The target is SsgA, a Streptomyces sporulation and cell division protein: MPITLEQPTGARLLTADEQEVAVPATLRYTSADPQAVHFVFPPWISLDGEEVTWTFARALLEEGLAGPAALGNVHVRPYGDSRTVVELRAEEGVAAVSFPTSALTRFLLSSLRVGG

The starting design is a 94-residue minibinder: SFSMKQQLFFLFLLLLALFFTVKDEEVRKIVLETLKEVRKYAESKDKEFLAKLIEDIKKKIEIIKNKPNKSEETKRIEKVLEKMYEAFKEKLKQ

Folding the sequences together gives this model.
Amino acid sequence: MPITLEQPTGARLLTADEQEVAVPATLRYTSADPQAVHFVFPPWISLDGEEVTWTFARALLEEGLAGPAALGNVHVRPYGDSRTVVELRAEEGVAAVSFPTSALTRFLLSSLRVGG
Amino acid sequence: SFSMKQQLFFLFLLLLALFFTVKDEEVRKIVLETLKEVRKYAESKDKEFLAKLIEDIKKKIEIIKNKPNKSEETKRIEKVLEKMYEAFKEKLKQ
């Protein structure tokens, strides 16, 4: 009964001067965990060959498309005309990764169809 | 609540972003070499590679510590490298 959605997505790591570096990422959602979305990154620095997954509340992502939103160390906000940035904040610094807003919107709409 | 893998990847992302920002050529070289070694380690999964990576990071930290008049980017790189050093040491114990 659980349904899993995966969407490869062109993510870009932002630098201090707003230069961008391509980072492979996959968006994942499962109806077994309907309130969450997962950002999945390749295991470049993992020792065991498994993916790196960061899990966020779906509602945080939805709110962040329309204006700045935050929950814990995760901040989401519109970035320019066509992208949305997700920031992961810690004392060491802030990693900011942007995604096409259209890709996030399509993903979120798909998640509503399979999980409500 | 980040796993060891999540922490290491987060630190890798920070270091990558700092590489494109820092102006000191010696520091840029240090960061680039570290990024290459981390990626090579991730592909090999060899404990002897991990031990070498840890020692190389320690040496790089010492070089940066001894630099005068460090930019903010260089200070951030030093902190990120210190956290990577500790995280990789912990991973070697596992």

The site on the target combines hydrophobic strand residues, including Leu13, Phe41, Val52, Trp54, Leu88 and Ala95, with loops that carry Leu47 and the acidic Asp48, Glu50, Glu91 and Glu92. The binder meets it mainly through helix 1. All structures and binding outcomes here are computational estimates, and none has been measured. Each step mutates the incumbent, meaning the best binder design so far.

## Step 1: Position 12

Does changing phenylalanine 12 to isoleucine make a better binder than the starting design?

No, it is predicted to be poorer, and the starting design stays. In helix 1, Phe12 only grazes target Ile45, while isoleucine grazes both Ile45 and Leu47. Binder Phe88 also gains packing against target Leu47, so the contacts do not explain the decline.

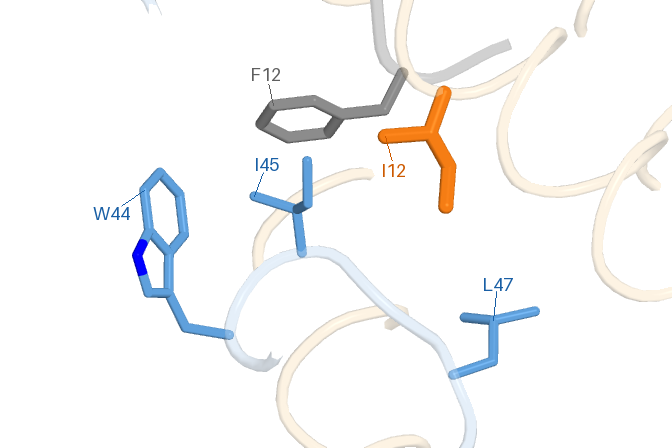
Phenylalanine 12 (gray) to isoleucine (orange), with target Trp44, Ile45 and Leu47 in blue. Throughout, dashed lines are the polar contacts of just the one model drawn; the description keeps to bonds found in a majority of the models.

## Step 2: Position 2

Will phenylalanine 2 to leucine let the binder engage the target more strongly?

No, less strongly by prediction, so the mutation is dropped. This loop residue loses its light touch on target Asn73. New contacts, from binder Leu13 to target Trp54 and binder Thr21 to target Thr15, apparently do not compensate.

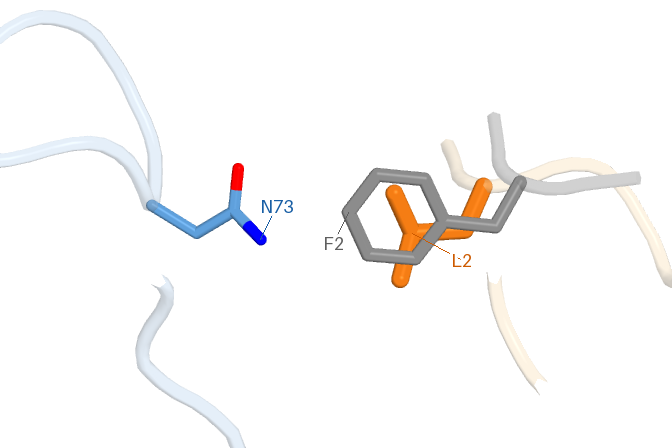
Phenylalanine 2 to leucine, with target Asn73.

## Step 3: Positions 42 and 79

Are alanine 42 to tryptophan and lysine 79 to arginine, together, neutral for binding?

No, the pair is computed to be detrimental and is discarded. In helix 2, Trp42 trades a faint contact with target Ser46 for packing on Leu47. In helix 4, Arg79 loses the lysine's marginal contact with target Glu91 and Glu92. Binder Lys5 also stops packing on target Asp48. Neither mutation can be blamed alone.

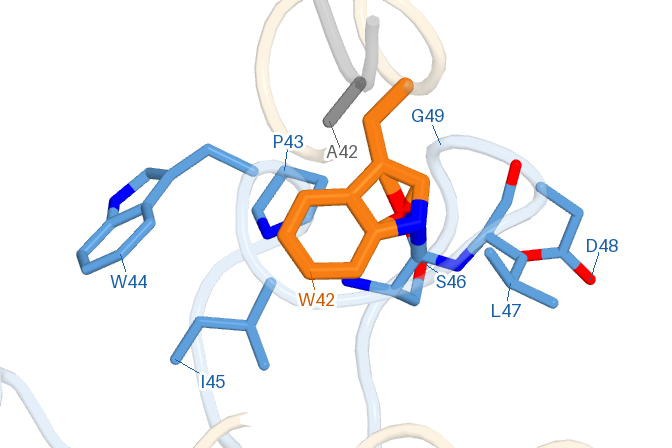
Alanine 42 to tryptophan, with the target stretch from Pro43 to Gly49.

## Step 4: Position 20

Which word fits binding after phenylalanine 20 to leucine: stronger or weaker?

Stronger, as modelled, and this becomes the incumbent. Leu20, in helix 1, keeps the contact with target Val21, adds Thr15 and forms a backbone hydrogen bond to Gln19. Binder Ala17 and Thr21 also settle against target Thr15, and binder Phe88 against target Leu47, suggesting that the binder seats more closely.

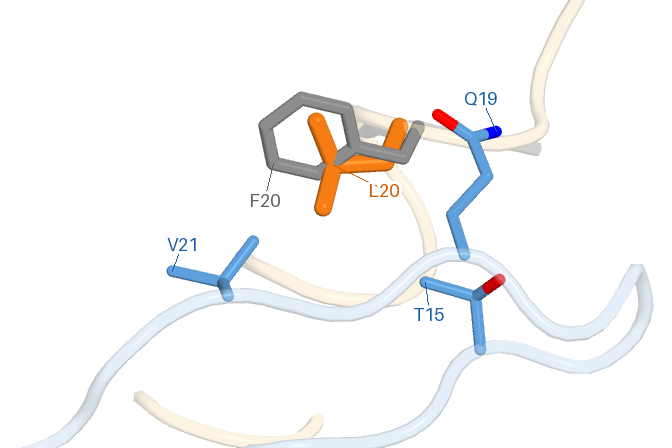
Phenylalanine 20 to leucine, with target Thr15, Gln19 and Val21.

## Step 5: Position 7

Say we mutate glutamine 7 to aspartate: gain, loss or no real change in binding?

A predicted loss, so the incumbent stands. Gln7 in helix 1 brushes target Glu92, whereas aspartate has no lasting partner. Binder Leu13 gains target Trp54, but binder Lys5 loses its packing on target Asp48 and salt bridge to Glu50, and binder Gln6 loses its hydrogen bond to the target Thr53 backbone. Repulsion near Glu92 may shift the helix.

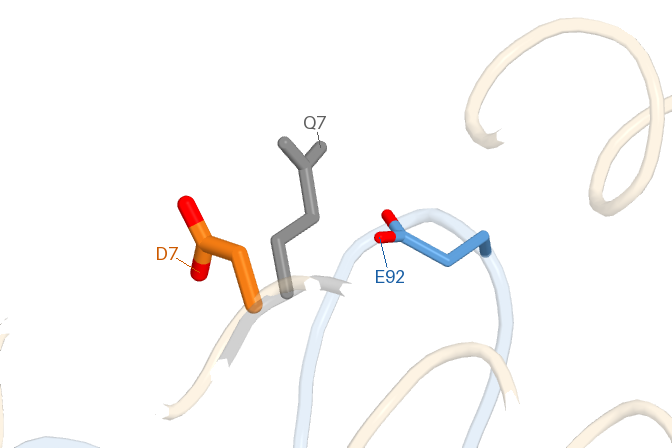
Glutamine 7 to aspartate, with target Glu92.

## Step 6: Position 8

What happens to affinity when leucine 8 to phenylalanine is introduced?

Predicted affinity rises sharply, and the mutation is kept. Leu8 in helix 1 rests on target Leu47, while phenylalanine covers Asp48 too, so longer reach along this loop may be the advantage. Binder Phe2 gains target Ala90, and binder Gln6 gains target Val52. Binder Lys5 moves its packing from target Asp48 to Glu50, though its salt bridge to Glu50 goes.

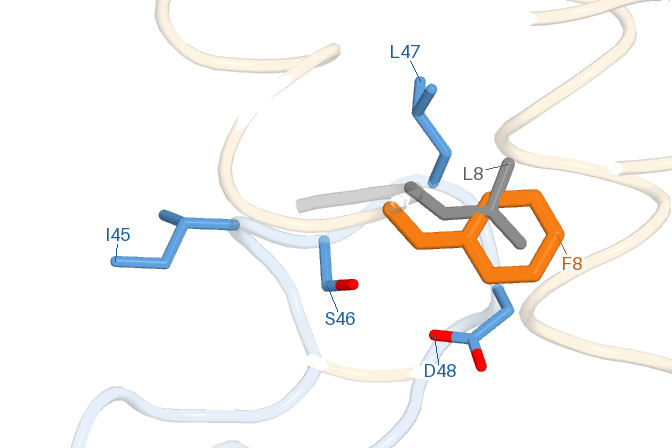
Leucine 8 to phenylalanine, with target Ile45, Ser46, Leu47 and Asp48.

## Step 7: Position 39

Is the arginine 39 to glutamine version a better binder than the incumbent?

No, it is expected to be poorer and is set aside. Arg39 in helix 2 hardly meets target Trp44, and glutamine hydrogen bonds to that residue's backbone. Losses elsewhere seem to outweigh this: binder Phe2 and Gln6 leave target Ala90 and Val52, respectively, and binder Lys83 loses a salt bridge to target Glu91.

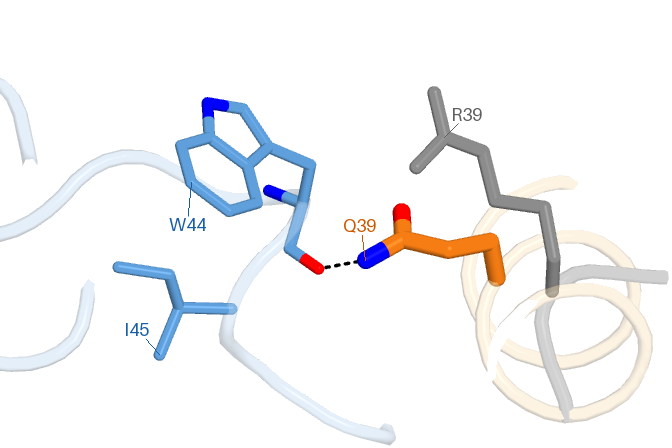
Arginine 39 to glutamine, with target Trp44 and Ile45.

## Step 8: Positions 8 and 13

Will phenylalanine 8 to leucine plus leucine 13 to tryptophan let the binder engage more strongly?

No, predicted binding is far weaker, and both are rejected. In the incumbent, Phe8 covers target Leu47 and Asp48, and binder Leu13 sits on target Leu13 and Ala95. The variant cannot be placed reliably on the target. Restoring Leu8 undoes a large gain, but the earlier Leu8 design still docked, which suggests that the bulky tryptophan does further harm.

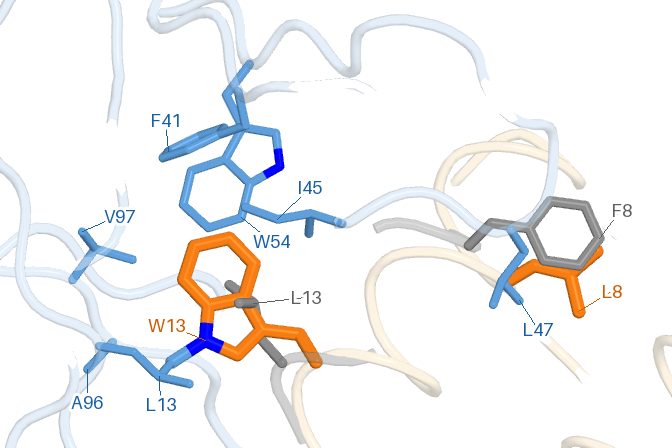
Leucine 13 to tryptophan and phenylalanine 8 to leucine, with target residues including Leu13, Phe41, Leu47 and Trp54.

## Step 9: Positions 17 and 79

Is alanine 17 to leucine with lysine 79 to serine a neutral change for binding?

No, it is modelled as detrimental, and the incumbent remains. Leu17 in helix 1 packs on target Thr15 as well as Leu13. Ser79, short and uncharged, gives up packing on target Glu91 and Glu92 and the salt bridge to Glu91. Binder Leu11, Leu20 and Thr21 lose interactions too. The missing charge is a plausible cause, but it is not tested alone.

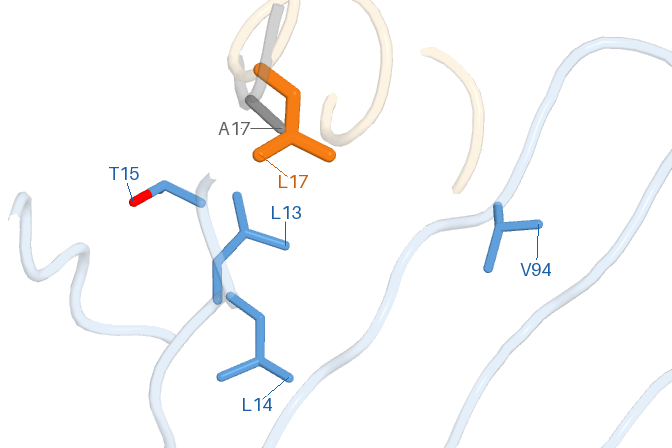
Alanine 17 to leucine, with target Leu13, Leu14, Thr15 and Val94.

## Step 10: Positions 7 and 38

With glutamine 7 to methionine and valine 38 to alanine, is binding stronger or weaker?

Stronger in the prediction, and both mutations carry forward. Met7 loses the glutamine's slight contact with target Glu92, and Ala38 in helix 2 only skims target Leu47, where valine packed. Binder Tyr41 gains target Asp48, while binder Phe10, Leu11 and Lys79 stop packing on target Glu92. These contacts do not readily explain the gain, and neither mutation earns sole credit.

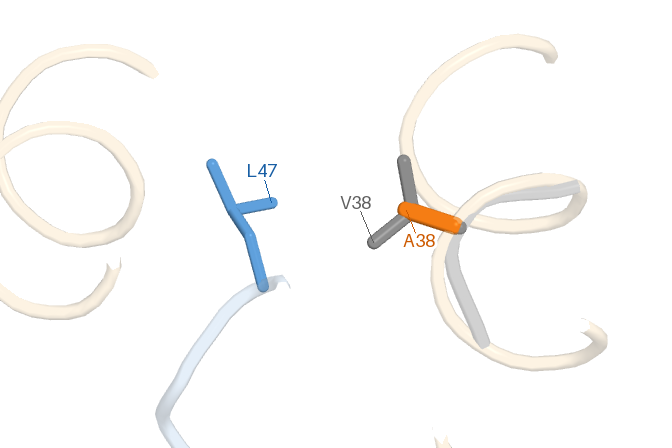
Valine 38 to alanine, with target Leu47.

## Step 11: Position 13

Suppose the binder carries leucine 13 to phenylalanine: gain, loss or no real change?

A large computed loss in binding, so leucine stays. The ring keeps target Leu13 and Ala95 and adds Leu14, Thr15 and Ala96. However, binder Phe2 moves from target Trp54 and Asn73 to Leu88, and binder Gln6 leaves target Val52. Extra bulk against the strands may displace the start of helix 1, even as local contacts grow.

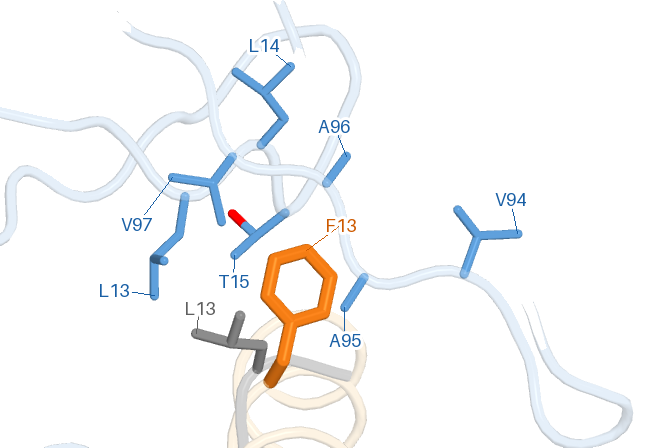
Leucine 13 to phenylalanine, with target Leu13 through Thr15 and Val94 through Val97.

## Step 12: Positions 5 and 13

How does affinity respond to lysine 5 to leucine together with leucine 13 to histidine?

Predicted affinity falls steeply, and neither is kept. Leu5 in helix 1 still lies against target Glu50, but without a complementary charge. His13 retains target Leu13 and Ala95 and hydrogen bonds to the backbones of target Leu14 and Val94. Binder Phe2 and Gln6 both lose target Trp54. This resembles the disturbance with Phe13, although the mutation at position 5 may contribute.

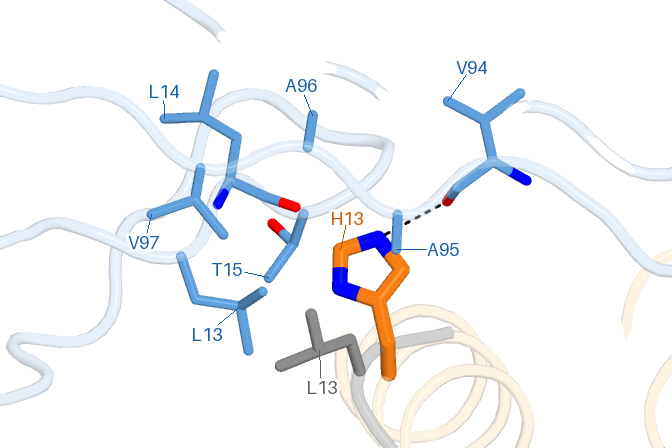
Leucine 13 to histidine, with target residues including Leu13, Leu14, Val94 and Ala95.

## Step 13: Positions 19 and 84

Do phenylalanine 19 to tyrosine and methionine 84 to alanine give a better binder than the incumbent?

Yes, it is predicted to be better and takes over. Position 19 in helix 1 has no stable target contact before or after. Ala84 in helix 4 only grazes target Leu47, where methionine packed. Meanwhile binder Phe8 forms a backbone-to-backbone hydrogen bond with Leu47, and binder Phe12 and Leu15 pack on target Ser46 and Leu47, respectively. The smaller residue may let this loop approach helix 1, but the mutations are not tested separately.

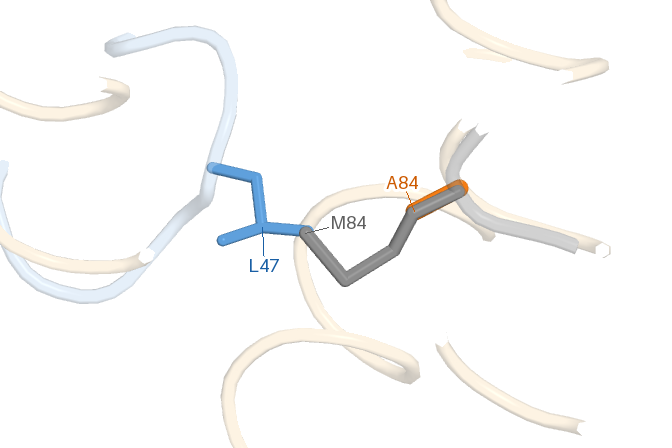
Methionine 84 to alanine, with target Leu47.

## Step 14: Position 20

Will leucine 20 to tyrosine make the binder hold the target more strongly?

No, about as strongly by prediction, and leucine stays. Tyrosine keeps target Thr15 and replaces the backbone hydrogen bond to Gln19 with packing on Gln19 and Val21. Binder Thr21 shifts from target Thr15 to Ala16. The exchanges appear to balance.

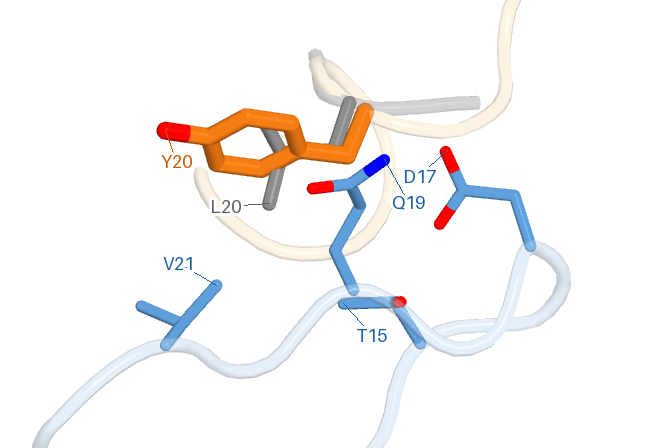
Leucine 20 to tyrosine, with target Thr15, Asp17, Gln19 and Val21.

## Step 15: Position 20

Is leucine 20 to histidine neutral as far as binding goes?

Yes, it is computed to be neutral, leaving the incumbent in place. Histidine lacks the backbone hydrogen bond to target Gln19 but lies against Thr15, Asp17, Gln19 and Val21. This partly polar patch seems to accept rings bearing polar groups, although phenylalanine trailed leucine in an earlier design.

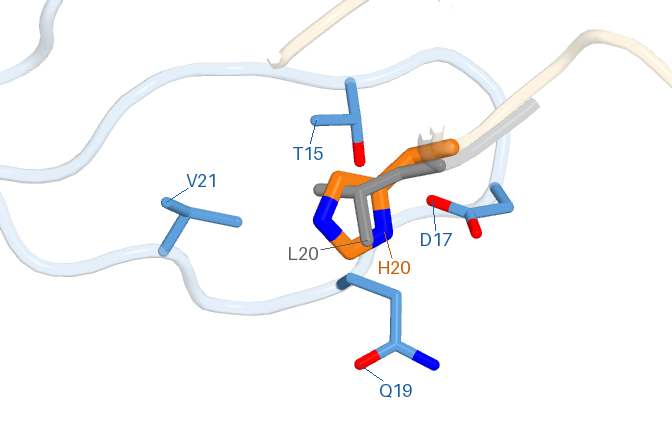
Leucine 20 to histidine, with target Thr15, Asp17, Gln19 and Val21.

## Step 16: Position 8

Say we introduce phenylalanine 8 to methionine: gain, loss or no real change in binding?

No real change is predicted, and Phe8 remains. Methionine preserves the packing on target Leu47 and Asp48 and the backbone hydrogen bond with Leu47. An aromatic ring therefore seems unnecessary here. Both residues reach Asp48, which leucine did not.

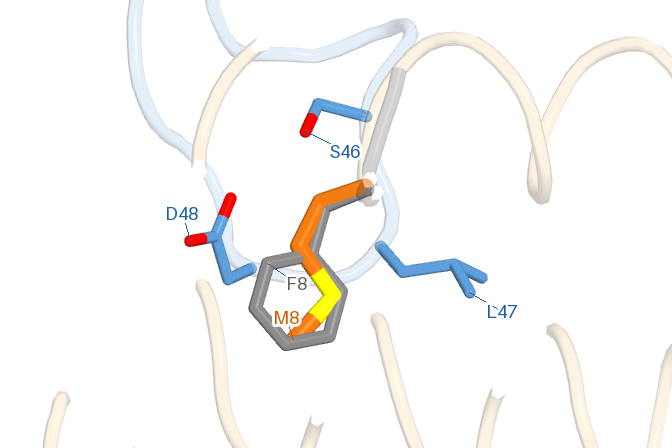
Phenylalanine 8 to methionine, with target Ser46, Leu47 and Asp48.

## Step 17: Position 10

What does phenylalanine 10 to leucine do to affinity?

Modelled affinity holds steady, and the incumbent is retained. Phe10 in helix 1 packs against target Leu88, Ala90, Gly93 and Ala95, whereas leucine only brushes Leu88, Ala90 and Ala95. The contacts do not explain why the looser fit costs so little.

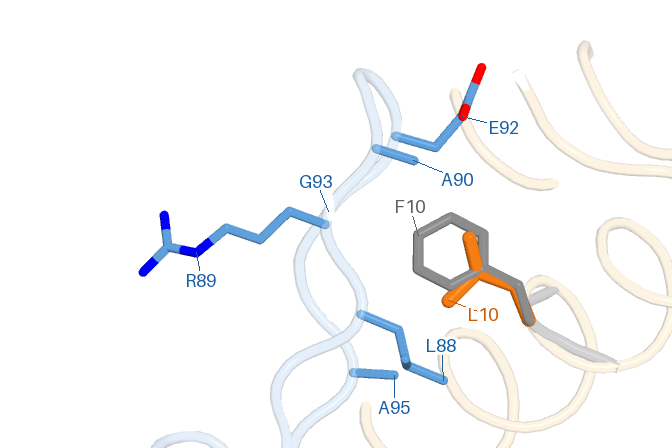
Phenylalanine 10 to leucine, with target residues including Leu88, Ala90, Gly93 and Ala95.

## The resulting design

The overall best design comes from step 13: SFSMKQMFFFLFLLLLALYLTVKDEEVRKIVLETLKEARKYAESKDKEFLAKLIEDIKKKIEIIKNKPNKSEETKRIEKVLEKAYEAFKEKLKQ

It carries glutamine 7 to methionine, leucine 8 to phenylalanine, phenylalanine 19 to tyrosine, phenylalanine 20 to leucine, valine 38 to alanine and methionine 84 to alanine. It is predicted to bind far better than the starting design, with a confidently modelled interface.

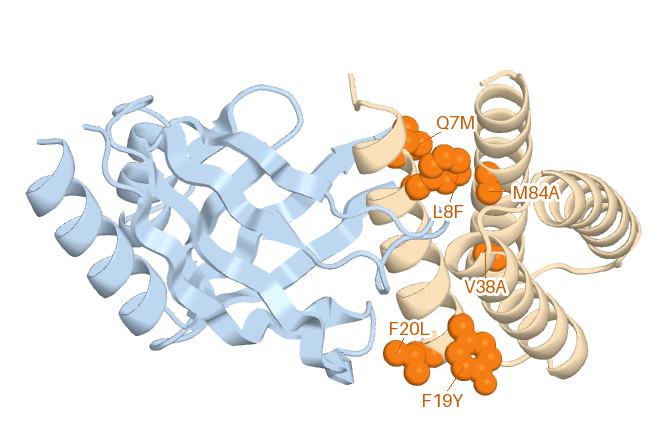
The final complex, with the target pale blue, the binder pale orange and the side chains that differ from the start as orange spheres.

## What SsgA wants from a binder

The predictions favor a hydrophobic helix 1 laid across the target's strands, carried by binder Phe9, Phe10, Leu13, Leu14 and Leu16, with binder Phe2 and Gln6 against target Trp54. Position 10 accepts leucine as well as phenylalanine, and position 20 does about equally well with leucine, tyrosine or histidine.

At the target's Leu47 loop, they favor a long hydrophobic side chain at binder position 8, either phenylalanine or methionine, and phenylalanine over isoleucine at 12. Alanines at binder positions 38 and 84 may give the loop room, though each appears only in a paired change. Binder Lys45, Lys79 and Lys91 supply positive charges for target Glu50, Glu91 and Asp48, respectively.

The predictions disfavor leucine at binder position 2, aspartate at 7 and glutamine at 39, and both paired changes that replace Lys79 fare worse. Above all, they favor keeping leucine at binder position 13: every variant with a ring there fares far worse, including the one with phenylalanine as its only mutation.